Student: The target is the small ribosomal subunit protein bS6c from Cyanophora.

Target sequence: MQVITLQKPSKKITYRTTYILKPSLTEEEITKEIEDYQKLLIDNGAEDIIIENTGKCRLAYLINKQNDGIYFQITYRGANTLVNILQRRMRLSINTLRYQTFKV

Starting nanobody, numbered sequentially along the chain: EVQLVESGGGLVQAGGSLRLSCAASGSLSSALRVGWYRQAPGKQRVVVASIGRGGSTRYSNSVKGRFTISRDNAKNTVYLQMNSLKPEDTAVYYCWLIGSDFNFYWGQGTQVTVSS

Tutor: All the structures and binding effects we discuss come from computational prediction, not from laboratory measurement.

Student: Is the binder's I98L mutant expected to gain or lose affinity?

Tutor: It is predicted to lose affinity. I98, in CDR3, rests against I34 and E35 on a target helix, and with leucine the complex cannot be modelled reliably. Leucine is equally hydrophobic but branches farther from the backbone, so shape probably matters here. The starting design remains our reference, the best so far.

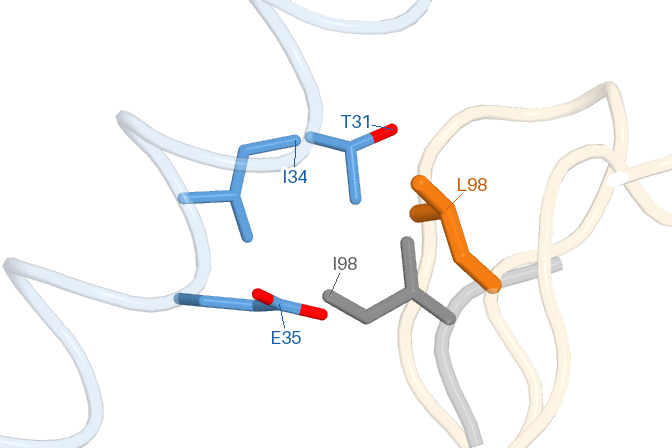
I98L near the target's T31, I34 and E35, with the old side chain gray, the new one orange and target residues blue. Throughout, dashed lines are the polar contacts of just the one model drawn; the text goes by what most predictions agree on, which may be fewer bonds.

Student: Does F102L improve the fit at the interface?

Tutor: No, predicted binding is about the same. In CDR3, F102 lies against the target's E27, I30, I34 and F72, a largely hydrophobic patch. Leucine keeps I34 and F72 and reaches N53, but leaves E27 and I30. Elsewhere, the binder's R33, S56 and R58 gain polar contacts with the target's E28, which may compensate. The reference keeps F102.

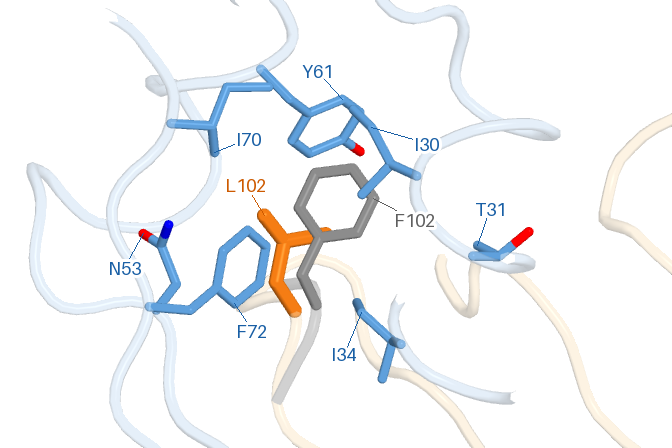
F102L beside the target's I30, I34, N53 and F72.

Student: Does F102K bind less or more avidly than the reference?

Tutor: Less avidly, the prediction says, and no dependable binding mode emerges. The target's acidic E27 might seem a good partner for lysine, but the ring's other neighbours are I30, I34 and F72. Burying a charge among them is probably too costly, so F102 stays.

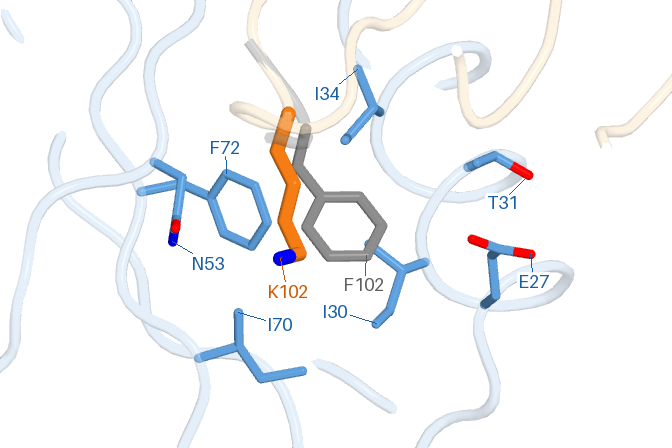
F102K with the target's E27, I30, I34 and F72.

Student: Does L32F weaken binding?

Tutor: Yes, it is predicted to. The binder's L32, in CDR1, leans on E27 and T31 of the target helix. With phenylalanine, the nanobody's placement becomes uncertain. A rigid ring may be too bulky for that spot, and the reference keeps leucine.

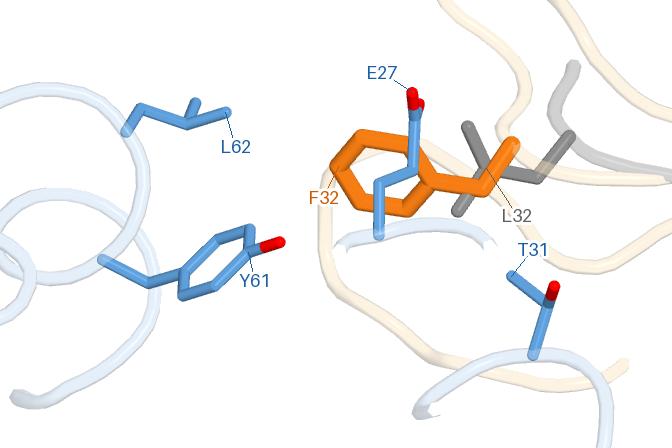
L32F near the target's E27 and T31.

Student: Is the double mutant S50V and R53K expected to gain or lose affinity?

Tutor: It is predicted to gain, and becomes the reference. Both positions are in CDR2. Valine gives up serine's hydrogen bond to the target's E35 and only grazes it, while lysine preserves arginine's salt bridge to E27. The binder's R33 also gains a salt bridge to the target's E28, and I98 now touches T31. The binder may sit better along the helix, but this mutant cannot tell us which mutation is responsible.

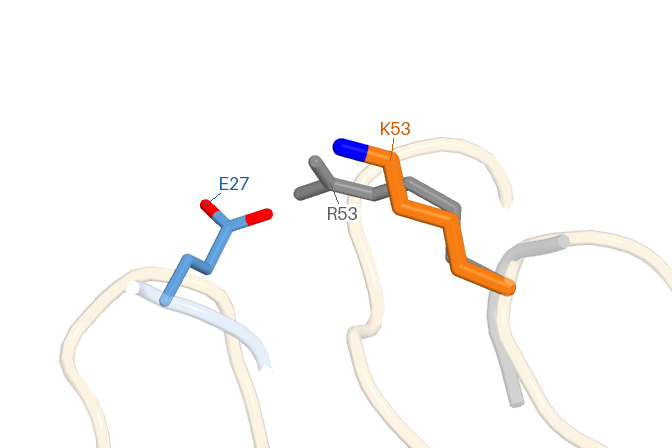
R53K and the target's E27.

Student: Does F102Y make the two surfaces more complementary?

Tutor: Yes, predicted binding improves. Tyrosine retains the ring's contacts with the target's E27, I30, I34 and F72, and adds N53 on a strand. It plausibly suits a hydrophobic patch with a polar rim, although no hydrogen bond from its hydroxyl appears. F102Y joins S50V and R53K in the reference.

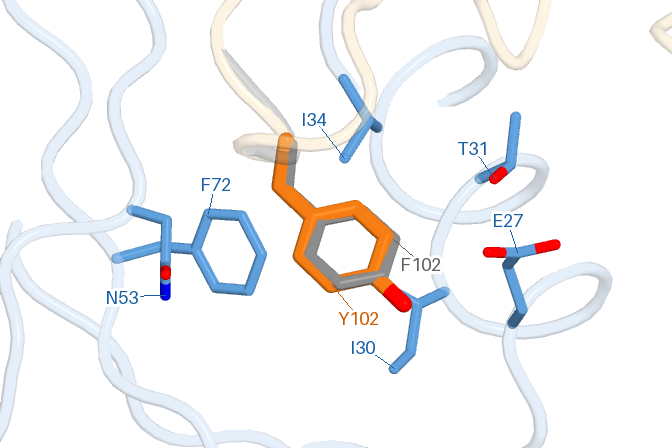
F102Y among the target's E27, I30, I34, N53 and F72.

Student: Does I98M bind less or more avidly than this reference?

Tutor: Much less avidly, by prediction. I98 now fits against the target's T31, I34 and E35, whereas methionine yields no trustworthy complex. It is longer, unbranched and more flexible. Together with the leucine result, that suggests this site needs isoleucine's compact shape, so I98 stays.

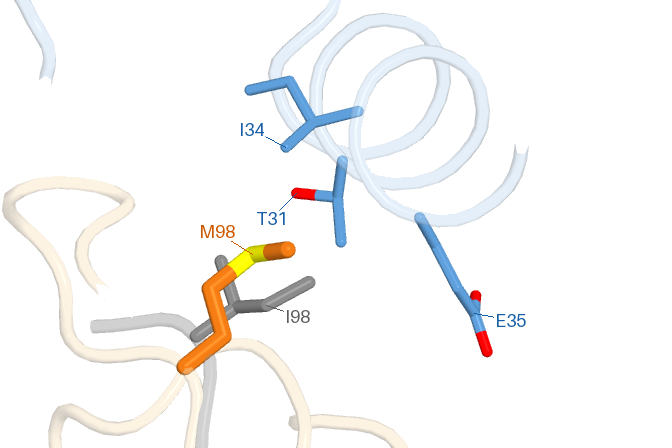
I98M beside the target's T31, I34 and E35.

Student: Does combining I98L with Y102W weaken binding?

Tutor: Yes, predicted binding falls sharply. In the reference, both CDR3 residues touch the target's I34, with Y102 also covering I30 and F72, and the mutant has no reliable placement. Tryptophan might crowd that patch, but I98L was already unfavorable alone, so we cannot blame tryptophan specifically. Neither mutation is kept.

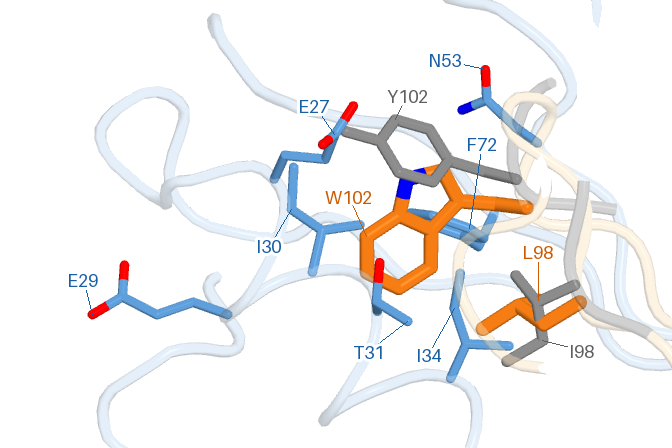
Y102W and I98L laid onto the earlier design's pose, near the target's I30, T31, I34 and F72.

Student: Is the double mutant L32N and F104Y predicted to gain or lose affinity?

Tutor: Likely neither; predicted affinity stays about the same. The binder's L32 touches only the target's E27 in this reference, while asparagine also hydrogen-bonds to T31. In CDR3, F104 contacts the target's I34, Q38 and I51, pairing backbone to backbone with I51. Tyrosine keeps that pairing, trades I34 for I49 and hydrogen-bonds to Q38. Meanwhile, the binder's N103 loses contact with the target's E52. New hydrogen bonds may merely replace those made with water. The reference is unchanged.

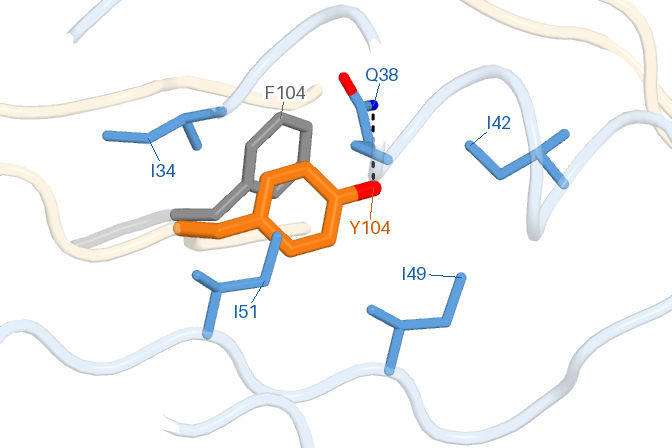
F104Y with the target's I34, Q38, I49 and I51.

Student: Does N103D with F104Y improve the fit?

Tutor: No, modelled binding is far worse, with no credible arrangement of the complex. The binder's N103 lies against the target's E52 and hydrogen-bonds to the backbone of N53, while F104 pairs with I51. Aspartate brings a negative charge beside E52, and its side chain cannot normally donate a hydrogen bond. Since F104Y was tolerated alongside L32N, N103D is the likelier cause, though it is not isolated. Both are dropped.

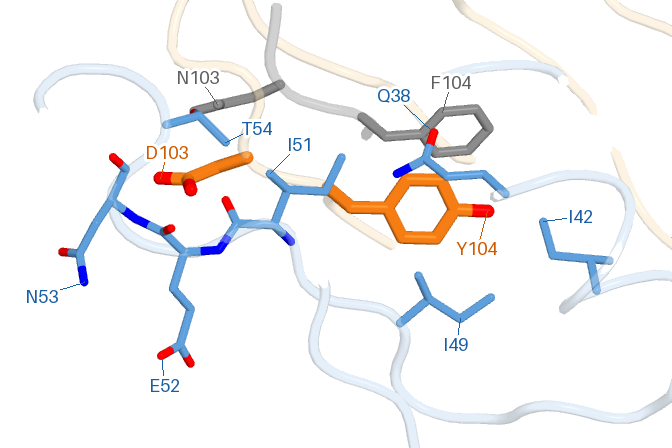
F104Y and N103D near the target's Q38, I51, E52 and N53.

Student: Does N103T alone bind less or more avidly than the reference?

Tutor: It is expected to bind far less avidly. Threonine only brushes the target's I51 and E52, and the hydrogen bond to the N53 backbone is gone. It adds no charge, so avoiding repulsion is apparently not enough. Asparagine's amide seems to have the reach and geometry this strand needs, and we retain it.

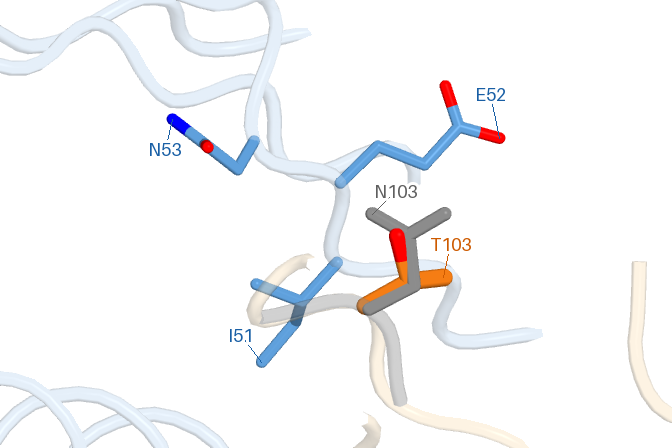
N103T beside the target's I51, E52 and N53.

Student: Does R33A weaken binding?

Tutor: Yes, severely, according to the prediction. From CDR1, R33 forms salt bridges with the target's E28 and E35 and lies across T31. Alanine has neither the charge nor the length for this, and the model finds no convincing placement. R33 probably anchors the binder to the acidic helix, so it stays.

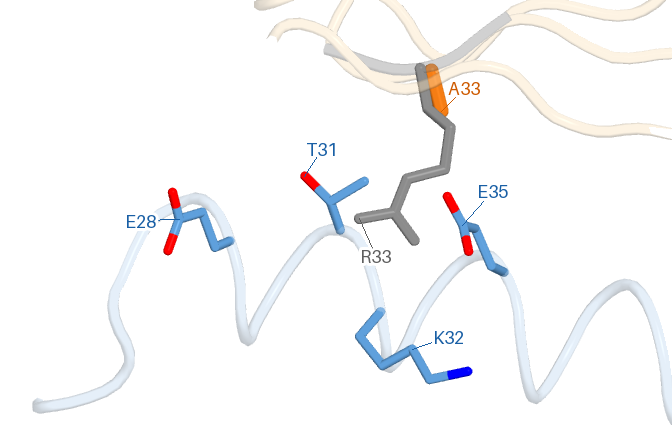
R33A with the target's E28, T31 and E35.

Student: Is reverting the binder's position 53, with K53R, expected to gain or lose affinity?

Tutor: It is predicted to lose affinity. Both side chains form a salt bridge with the target's E27, so the contacts do not explain the difference. The reversal does suggest that lysine contributed to the earlier double mutant's gain, while V50's contribution remains unknown. We keep K53.

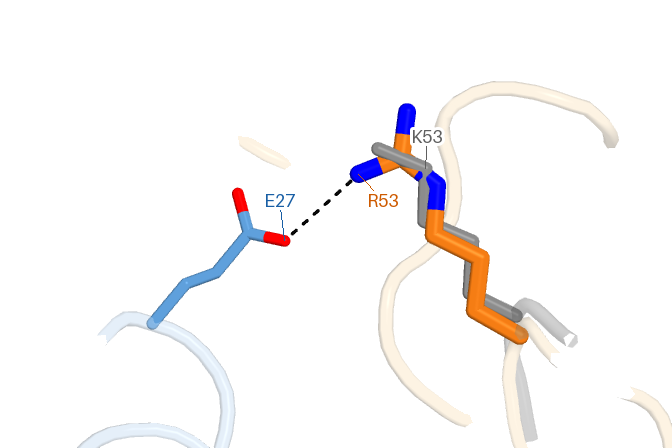
K53R and the target's E27.

Student: Does W96K improve complementarity?

Tutor: No, predicted binding worsens greatly. W96, at the base of CDR3, rests against the target's E35. Lysine could in principle pair with that acid, yet the mutant gives no dependable complex. The broad ring may supply packing, or support for the loop, that a thin charged chain cannot. The reference retains W96.

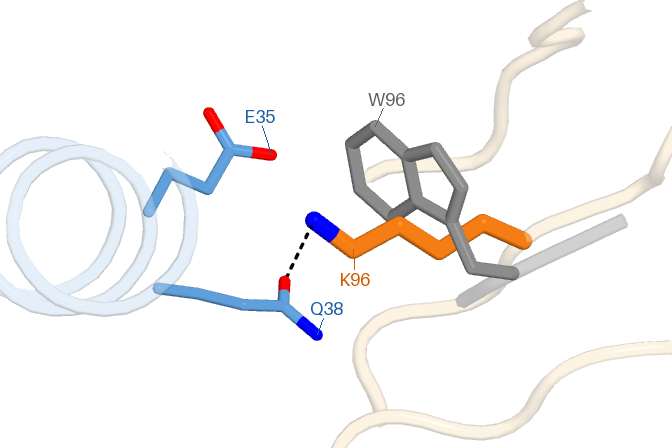
W96K near the target's E35 and Q38.

Student: Does R58E bind less or more avidly than the reference?

Tutor: Far less avidly in the model. R58, in CDR2, forms a salt bridge with the target's E35. Glutamate loses it and makes only glancing contact with the target's K32. The binder's framework residues Y37 and V47 gain contacts with the target's Q38 and K39, but these evidently fall short. An acid probably suits this acidic surface poorly, so R58 stays.

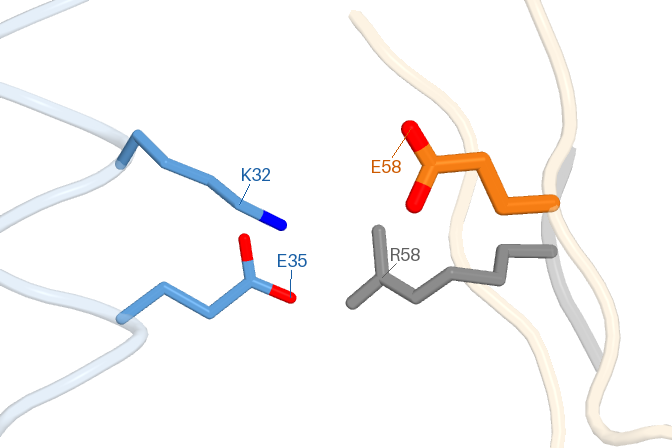
R58E with the target's K32 and E35.

Student: Does F104T weaken binding?

Tutor: No, it is predicted to strengthen it greatly. Threonine gives up the ring's contacts with the target's I34 and Q38, but still touches I51, keeps the backbone pairing and adds a side-chain hydrogen bond to the I51 backbone. The binder's W96 now touches and hydrogen-bonds to the target's Q38, and framework W106 hydrogen-bonds to the backbone of I49, although I98 loses T31 and E35. Threonine favors strand conformations, and its smaller size may let these neighbours settle closer. F104T enters the reference.

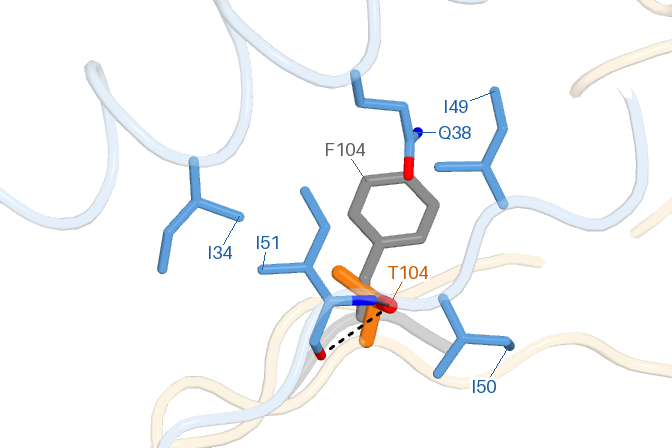
F104T beside the target's I34, Q38, I49 and I51.

Student: Is K53S expected to gain or lose affinity?

Tutor: It is predicted to lose a great deal. The binder's K53 forms a salt bridge with the target's E27, and short, neutral serine leaves the complex without a reliable prediction. A long, positive side chain appears important here, with lysine preferred over arginine. K53 remains.

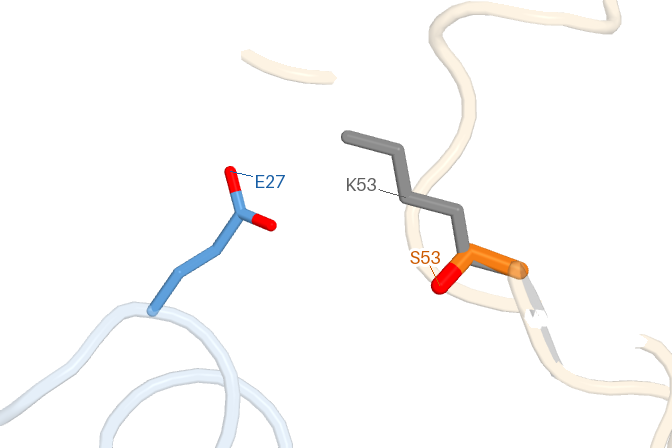
K53S laid onto the earlier design's pose, near the target's E27.

Student: Which design comes out best overall?

Tutor: The one carrying S50V, R53K, F102Y and F104T. It is predicted to bind far better than the starting nanobody, with a confidently modelled interface.

Final sequence: EVQLVESGGGLVQAGGSLRLSCAASGSLSSALRVGWYRQAPGKQRVVVAVIGKGGSTRYSNSVKGRFTISRDNAKNTVYLQMNSLKPEDTAVYYCWLIGSDYNTYWGQGTQVTVSS

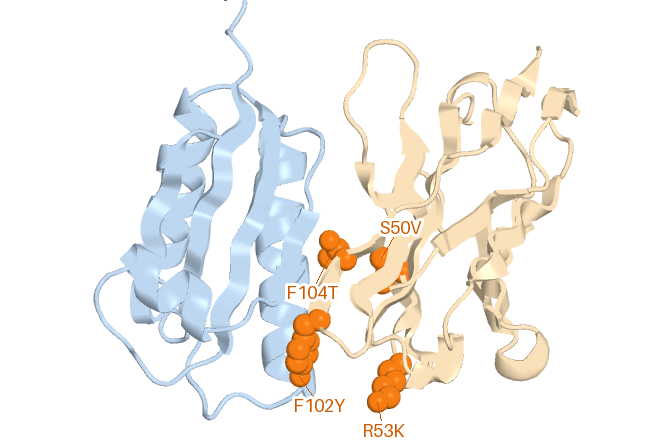
The whole final complex, with the target pale blue, the binder pale orange and side chains that differ from the start as orange spheres.

Student: What does this target want from a binder?

Tutor: The predictions favor positive side chains along its acidic helix: the binder's K53 facing E27, R33 bridging E28 and E35, and R58 facing E35. Beside them, they favor closely fitted packing, with I98 on the target's I34, W96 against E35 and Q38, and Y102 over I30, I34 and F72, reaching N53. Along the target's strand and adjoining loop, they favor hydrogen bonds to the backbone, from N103 to N53, from a small T104 to I51, and from W106 to I49.

They argue against removing or reversing those positive charges, putting lysine at the binder's positions 96 or 102, placing a bulky ring at 32, or replacing N103. Even swaps as conservative as leucine for I98 or arginine for K53 are predicted to cost affinity, so shape appears to matter alongside charge and hydrophobicity.